The starting design was a 63-residue minibinder directed at a bacterial RNA-binding S4 domain-containing protein.

Target sequence: MSGGDGQRLDKWLWHARFARTRTAAQRLIATGSVRVNREKVLSSSRLVRPGDVLTLALGRGVRIVHVLAVAERRSSAEQAALLFSEHVPAGASPPAEFRPHGSADRSGARSAATGDPED

Starting binder sequence: SEEEEELEEIIRSIIRYYGPEFRALKERLRKKGLSKREILDGLMDAVDDYYEAEEAAKKKKKQ

The binder rested on the target through helices 1 and 3. On helix 1, Ile10 and Ile14 lay against target Ala57 and Val62, while Tyr17 and Tyr18 reached target Pro89. Helix 3 placed Met44, Val47 and Tyr51 on the target's strands and set acidic side chains opposite target Arg35, Arg38 and Lys40.

Structures and outcomes alike were computed rather than measured, with each effect drawn from a comparison of modelled interfaces. All mutations were in the binder, and each variant was built on and compared with the current lead, initially the starting design.

## Variant 1

In silico, the p.Glu2Arg/p.Glu52Tyr variant's predicted affinity was on par with the current lead. Glu2 had only grazed target Arg27, and arginine found no steady partner. On helix 3, Tyr52 lay against target Arg38 as glutamate had, so little was exchanged.

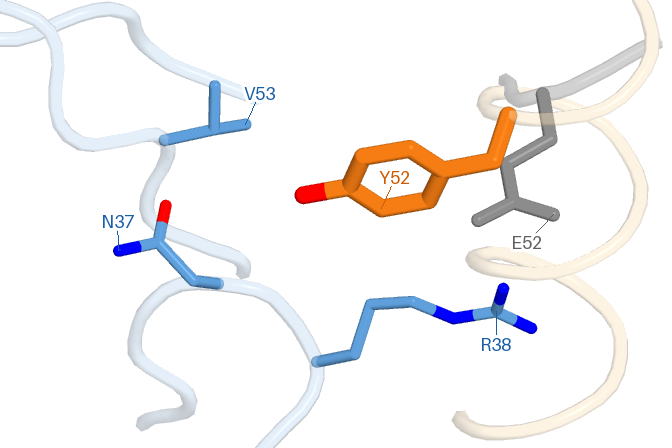
p.Glu52Tyr near target Asn37, Arg38 and Val53, with the old side chain gray, the new one orange and target residues blue. Only one of the repeated predictions is pictured each time, with dashes for its possible hydrogen bonds; the discussion ignores those that don't recur across predictions.

## Variant 2

With p.Ile14Gln and p.Asp48Ser, predicted affinity fell. Gln14 added hydrogen bonds to the backbone of target Leu58 and Val62, and the binder shifted. Ser48, however, gave up aspartate's salt bridge to target Arg35, hydrogen bond to Thr55 and packing against Arg38. The short serine may have cost more than glutamine supplied.

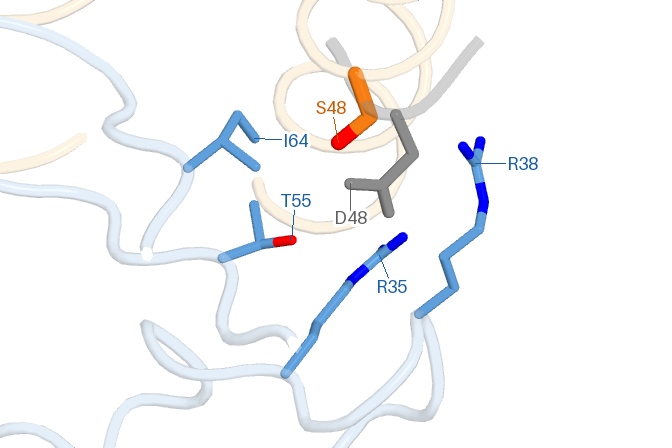
p.Asp48Ser with target Arg35, Arg38, Thr55 and Ile64.

## Variant 3

In the p.Leu40Phe/p.Glu52Gly variant, the modelled interaction was preserved. Phe40 on helix 3 reached target Ala57, where leucine had only skimmed residues 31 to 33. Glycine at 52 largely relinquished target Arg38, suggesting that this contact was dispensable or that phenylalanine compensated.

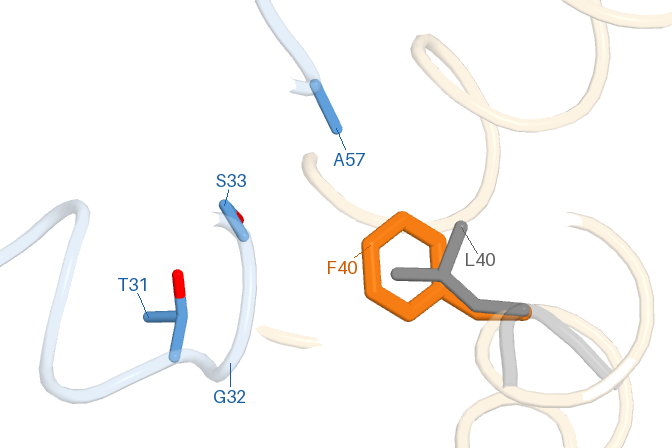
p.Leu40Phe near target Thr31, Ser33 and Ala57, with the old binder laid onto the new pose.

## Variant 4

The p.Asp48Leu and p.Tyr50Arg mutations spared predicted affinity. Leu48 lost the polar bonds to target Arg35 and Thr55 but packed against Arg38 and Thr55, so nonpolar bulk may have substituted for charge. Arg50 abandoned tyrosine's contact with target Pro89 and only brushed Ala92.

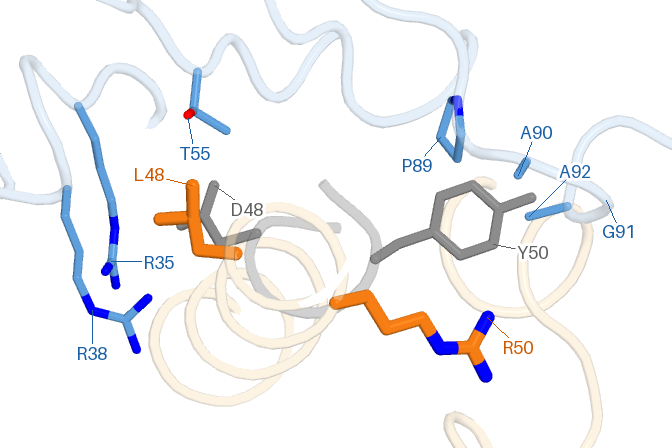
p.Asp48Leu and p.Tyr50Arg with target Arg35, Arg38, Thr55, Pro89 and Ala92.

## Variant 5

Together, p.Gly19Val and p.Asp49Glu appeared detrimental to predicted binding. Loop position 19 had no steady target contact in either form. Glu49 kept aspartate's charge but lost its salt bridge to target Arg38, perhaps because the extra methylene misplaced the carboxylate. Valine could also have strained the loop.

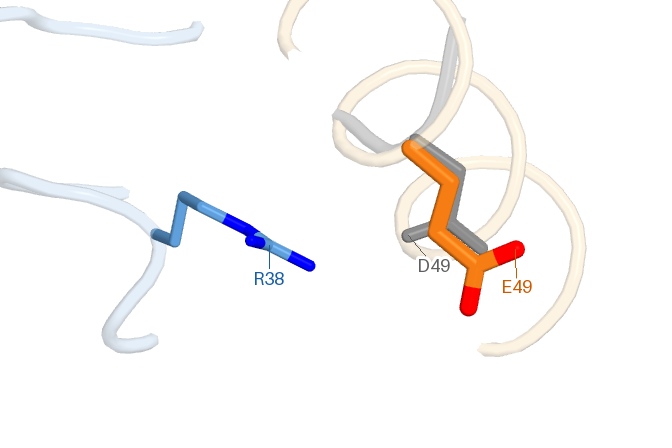
p.Asp49Glu beside target Arg38.

## Variant 6

For p.Gly19Ala with p.Tyr51Pro, computed affinity declined relative to the current lead, and the binder could not be placed reliably. Tyr51 had packed against target Val53, Ile64 and His87 and hydrogen-bonded to His66. Proline lacks that aromatic ring and hydroxyl and tends to break helices, making it the likelier cause, although loop position 19 changed too.

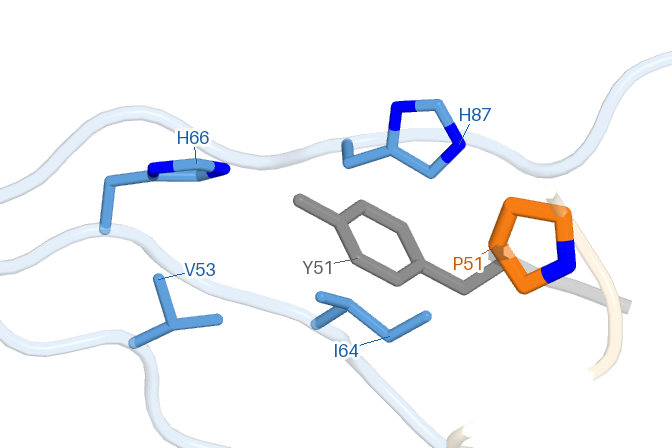
p.Tyr51Pro with target Val53, Ile64, His66 and His87.

## Variant 7

When the binder received p.Met44Asp and p.Glu54Thr, predicted affinity fell sharply, and its position on the target became uncertain. Met44 had nestled against target Arg35, Thr55 and Ala57, where a short, charged group would probably be hard to bury. Glu54 had hydrogen-bonded to target His87 and the Ala90 backbone, a reach threonine was unlikely to match.

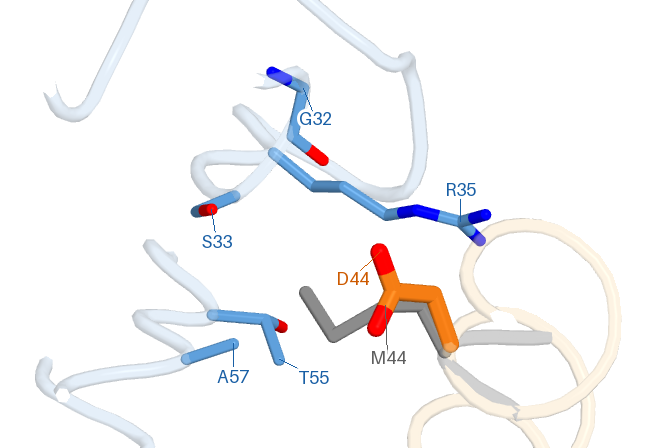
p.Met44Asp near target Arg35, Thr55 and Ala57, with the variant laid onto the earlier design's pose.

## Variant 8

In the p.Arg16Thr/p.Met44Glu variant, the modelled interaction was greatly weakened, again without a dependable binding arrangement. Arg16 on helix 1 had made no steady target contact, which pointed to position 44. Even beside positively charged target Arg35, a carboxylate seemed a poor substitute for methionine's nonpolar chain.

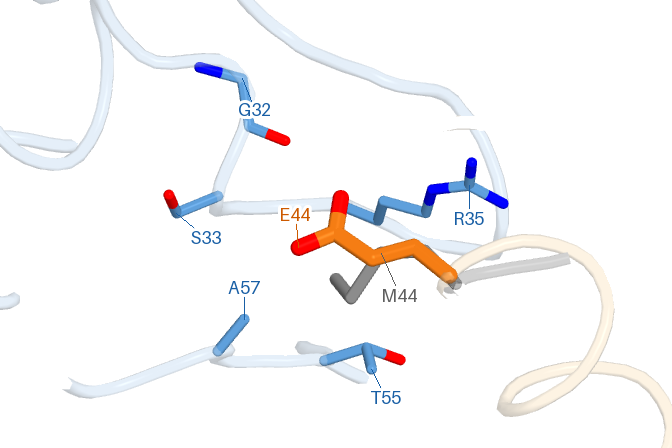
p.Met44Glu near target Arg35, Thr55 and Ala57, with the variant laid onto the earlier design's pose.

## Variant 9

The p.Glu2Pro and p.Ser13Asn mutations boosted predicted affinity. On helix 1, Ser13 had only skirted the target loop from Leu58 to Gly61, whereas the longer asparagine packed against Arg60. Pro2 made no steady target contact, so Asn13 offered the more direct explanation, though it was not tested alone. Both were carried forward.

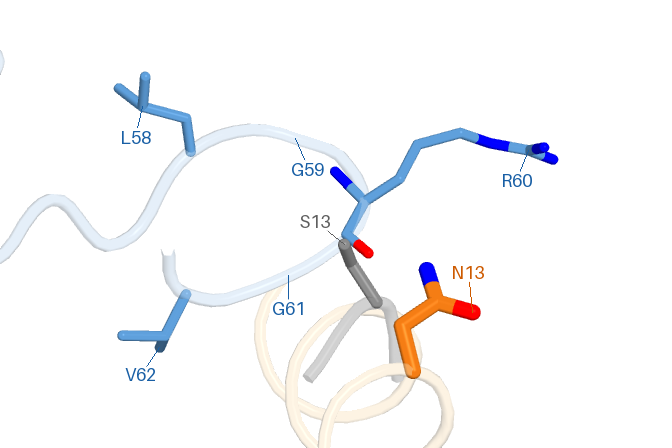
p.Ser13Asn beside the target segment from Leu58 to Val62.

## Variant 10

The pairing of p.Glu9Arg and p.Tyr50Arg appeared beneficial to predicted binding. Glu9 had scarcely reached target Gly59, but Arg9 packed against it and hydrogen-bonded to its backbone. Arg50 traded packing on target Pro89 for a hydrogen bond to the Ala90 backbone. Arginine's long, donor-rich side chain suits exposed loop carbonyls, although Arg50 had brought no net gain in variant 4. Both joined the current lead.

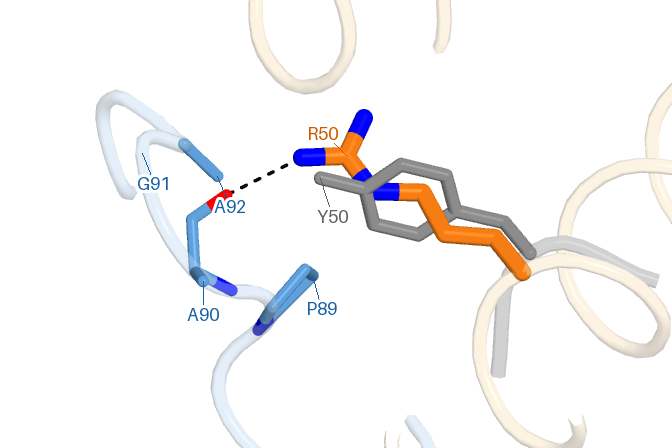
p.Tyr50Arg beside target Pro89, Ala90, Gly91 and Ala92.

## Variant 11

The computed affinity of the p.Arg9Phe/p.Asp48Gly variant dropped below that of the current lead. Phe9 still lay against target Gly59, but its ring could not supply the hydrogen bond. Gly48 surrendered nearly all of aspartate's contacts with target Arg35, Arg38 and Thr55, and may also have loosened helix 3.

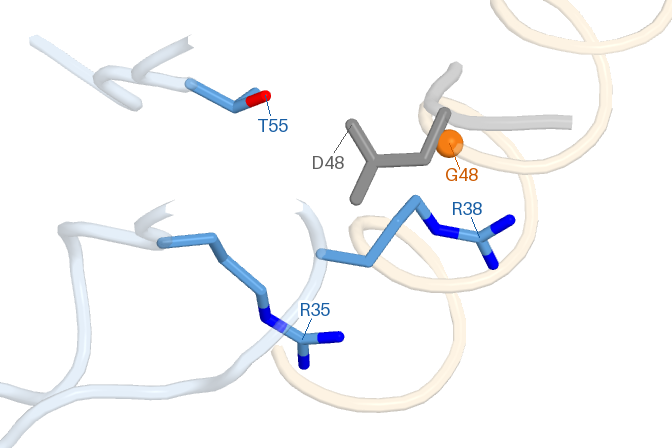
p.Asp48Gly with target Arg35, Arg38 and Thr55.

## Variant 12

On introduction of p.Arg9Ser and p.Asp49Glu, predicted affinity fell. Ser9 kept a hydrogen bond to the backbone of target Gly59 but not the packing. Glu49 again failed to bridge to target Arg38, supporting the inference that side-chain length mattered there as well as charge.

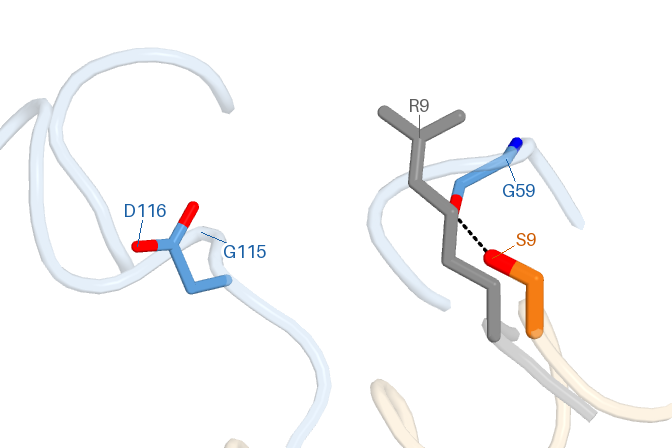
p.Arg9Ser with target Gly59, Gly115 and Asp116.

## Variant 13

In the p.Arg37Tyr/p.Glu52Gln variant, the modelled interaction was weakened. On helix 3, Tyr37 replaced arginine's hydrogen bond to the backbone of target Thr31 with packing. Gln52 made a hydrogen bond to target Arg38 where, in the current lead, glutamate formed a salt bridge. The earlier tolerance of tyrosine and glycine at 52 hinted that position 37 mattered more.

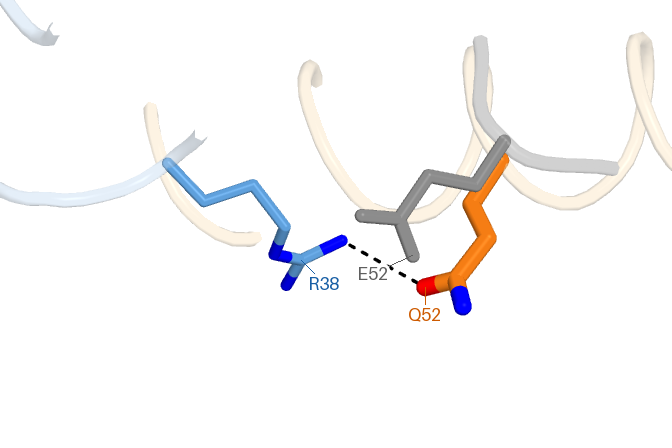
p.Glu52Gln beside target Arg38.

## Variant 14

The p.Glu3Tyr and p.Ile10His mutations compromised predicted affinity despite adding contacts. Tyr3 reached target Thr31, and His10 hydrogen-bonded to target Ser33 and the Ala57 backbone. Histidine, however, lost isoleucine's packing against target Gly59 and Gly61, and binder Arg37 came close to the like-charged target Lys40. The loop may have suited a branched, nonpolar neighbor better.

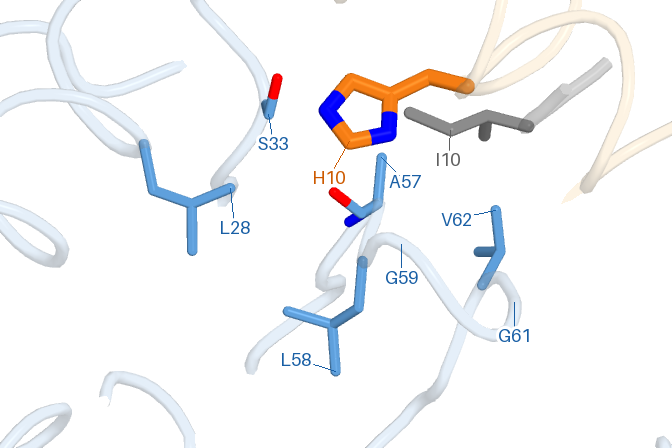
p.Ile10His with target Ser33, Ala57, Leu58, Gly59 and Gly61.

## Variant 15

In combination, p.Arg16Asp and p.Met44Phe appeared unfavorable for predicted binding. Position 16 remained marginal, just brushing target Ser93. Phe44 kept methionine's partners and added target Ser33, but binder Ile10 lost its packing against target residues 57 to 59. The rigid ring may have crowded helix 1 away from that surface.

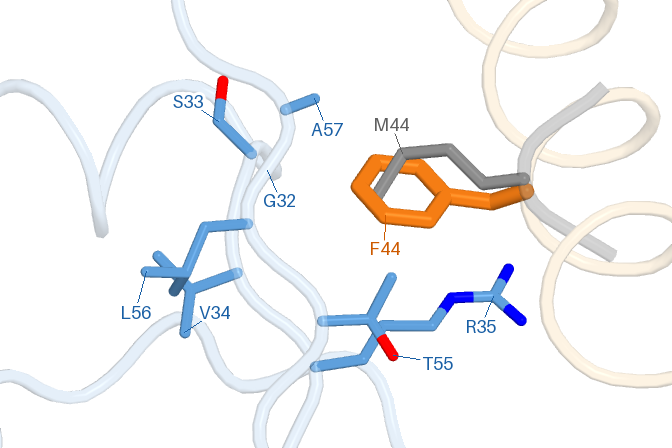
p.Met44Phe with target Ser33, Arg35, Thr55 and Ala57.

## Variant 16

With p.Ile14Thr and p.Asp48Tyr, computed affinity improved greatly over the current lead. Thr14, branched like isoleucine, kept the packing against target Val62 and added a hydrogen bond to its backbone. Tyr48 exchanged aspartate's polar bonds for packing against target Asn37 and Arg38, whose flat side-chain groups suit an aromatic ring. Binder Tyr18 also bonded to the Val62 backbone, while Tyr17 and Leu40 met target Arg63 and Ala57, respectively.

Variant 2 had also bonded to the Val62 backbone yet fared worse, so those bonds alone seemed insufficient. Neither mutation could be credited separately, and both were carried forward.

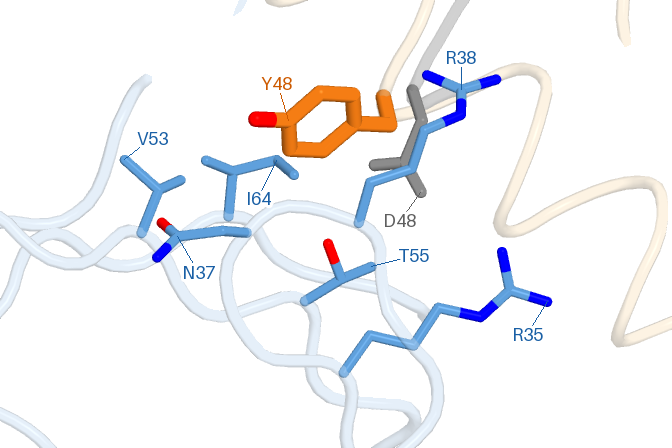
p.Asp48Tyr with target Arg35, Asn37, Arg38 and Thr55.

## Variant 17

For p.Ala56Gly with p.Lys58Arg, predicted affinity was level with the current lead, which was retained. Both positions lay late in helix 3, where only Lys58 had made even a glancing contact, with target His87. Neither replacement engaged the target steadily.

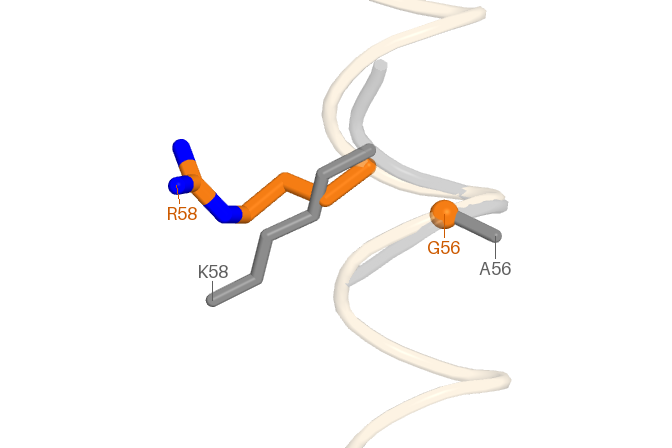
p.Lys58Arg and p.Ala56Gly, with the old binder laid onto the new pose and no target residue close enough to be drawn.

## The final design

Variant 16 was the best overall, with a confidently modelled interface and far better predicted binding than the starting design. It carried p.Glu2Pro, p.Glu9Arg, p.Ser13Asn, p.Ile14Thr, p.Asp48Tyr and p.Tyr50Arg, although neither new arginine remained among its main contacts.

Final binder sequence: SPEEEELERIIRNTIRYYGPEFRALKERLRKKGLSKREILDGLMDAVYDRYEAEEAAKKKKKQ

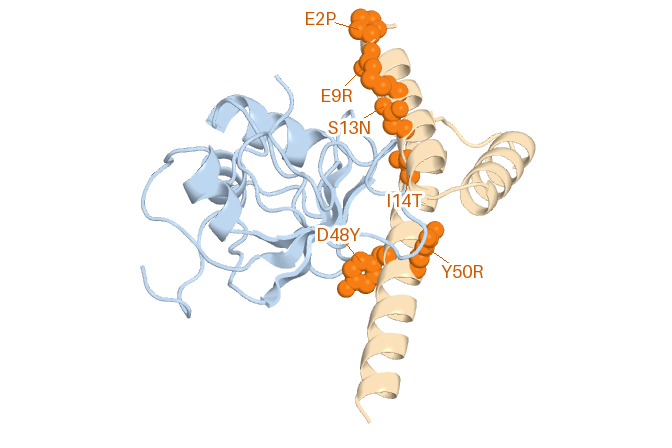
The final complex, with the target pale blue, the binder pale orange and side chains that differ from the start as orange spheres.

## What the predictions favored

The predictions favored a nonpolar center, with binder Ile10 against the target's Ala57 to Gly61 segment, flexible Met44 over target Arg35, Thr55 and Ala57, and aromatic Tyr51 among target Val53, Ile64, His66 and His87. Around it, the best design offered hydrogen bonds to the target backbone from Asn13, Thr14, Tyr18, Arg37 and Glu54. Acidic Asp41, Asp45 and Asp49 met the target's basic patch of Arg35, Arg38 and Lys40. Position 48 seemed to need packing more than charge, with tyrosine faring best when paired with Thr14.

Because mutations came in pairs, the cautions remained inferences. The predictions argued most strongly against acidic residues at 44, and also against phenylalanine there, proline at 51, histidine at 10, glutamate at 49, serine or glycine at 48, and replacing Arg9 or Arg37. Positions 2, 56 and 58 appeared the most open to change.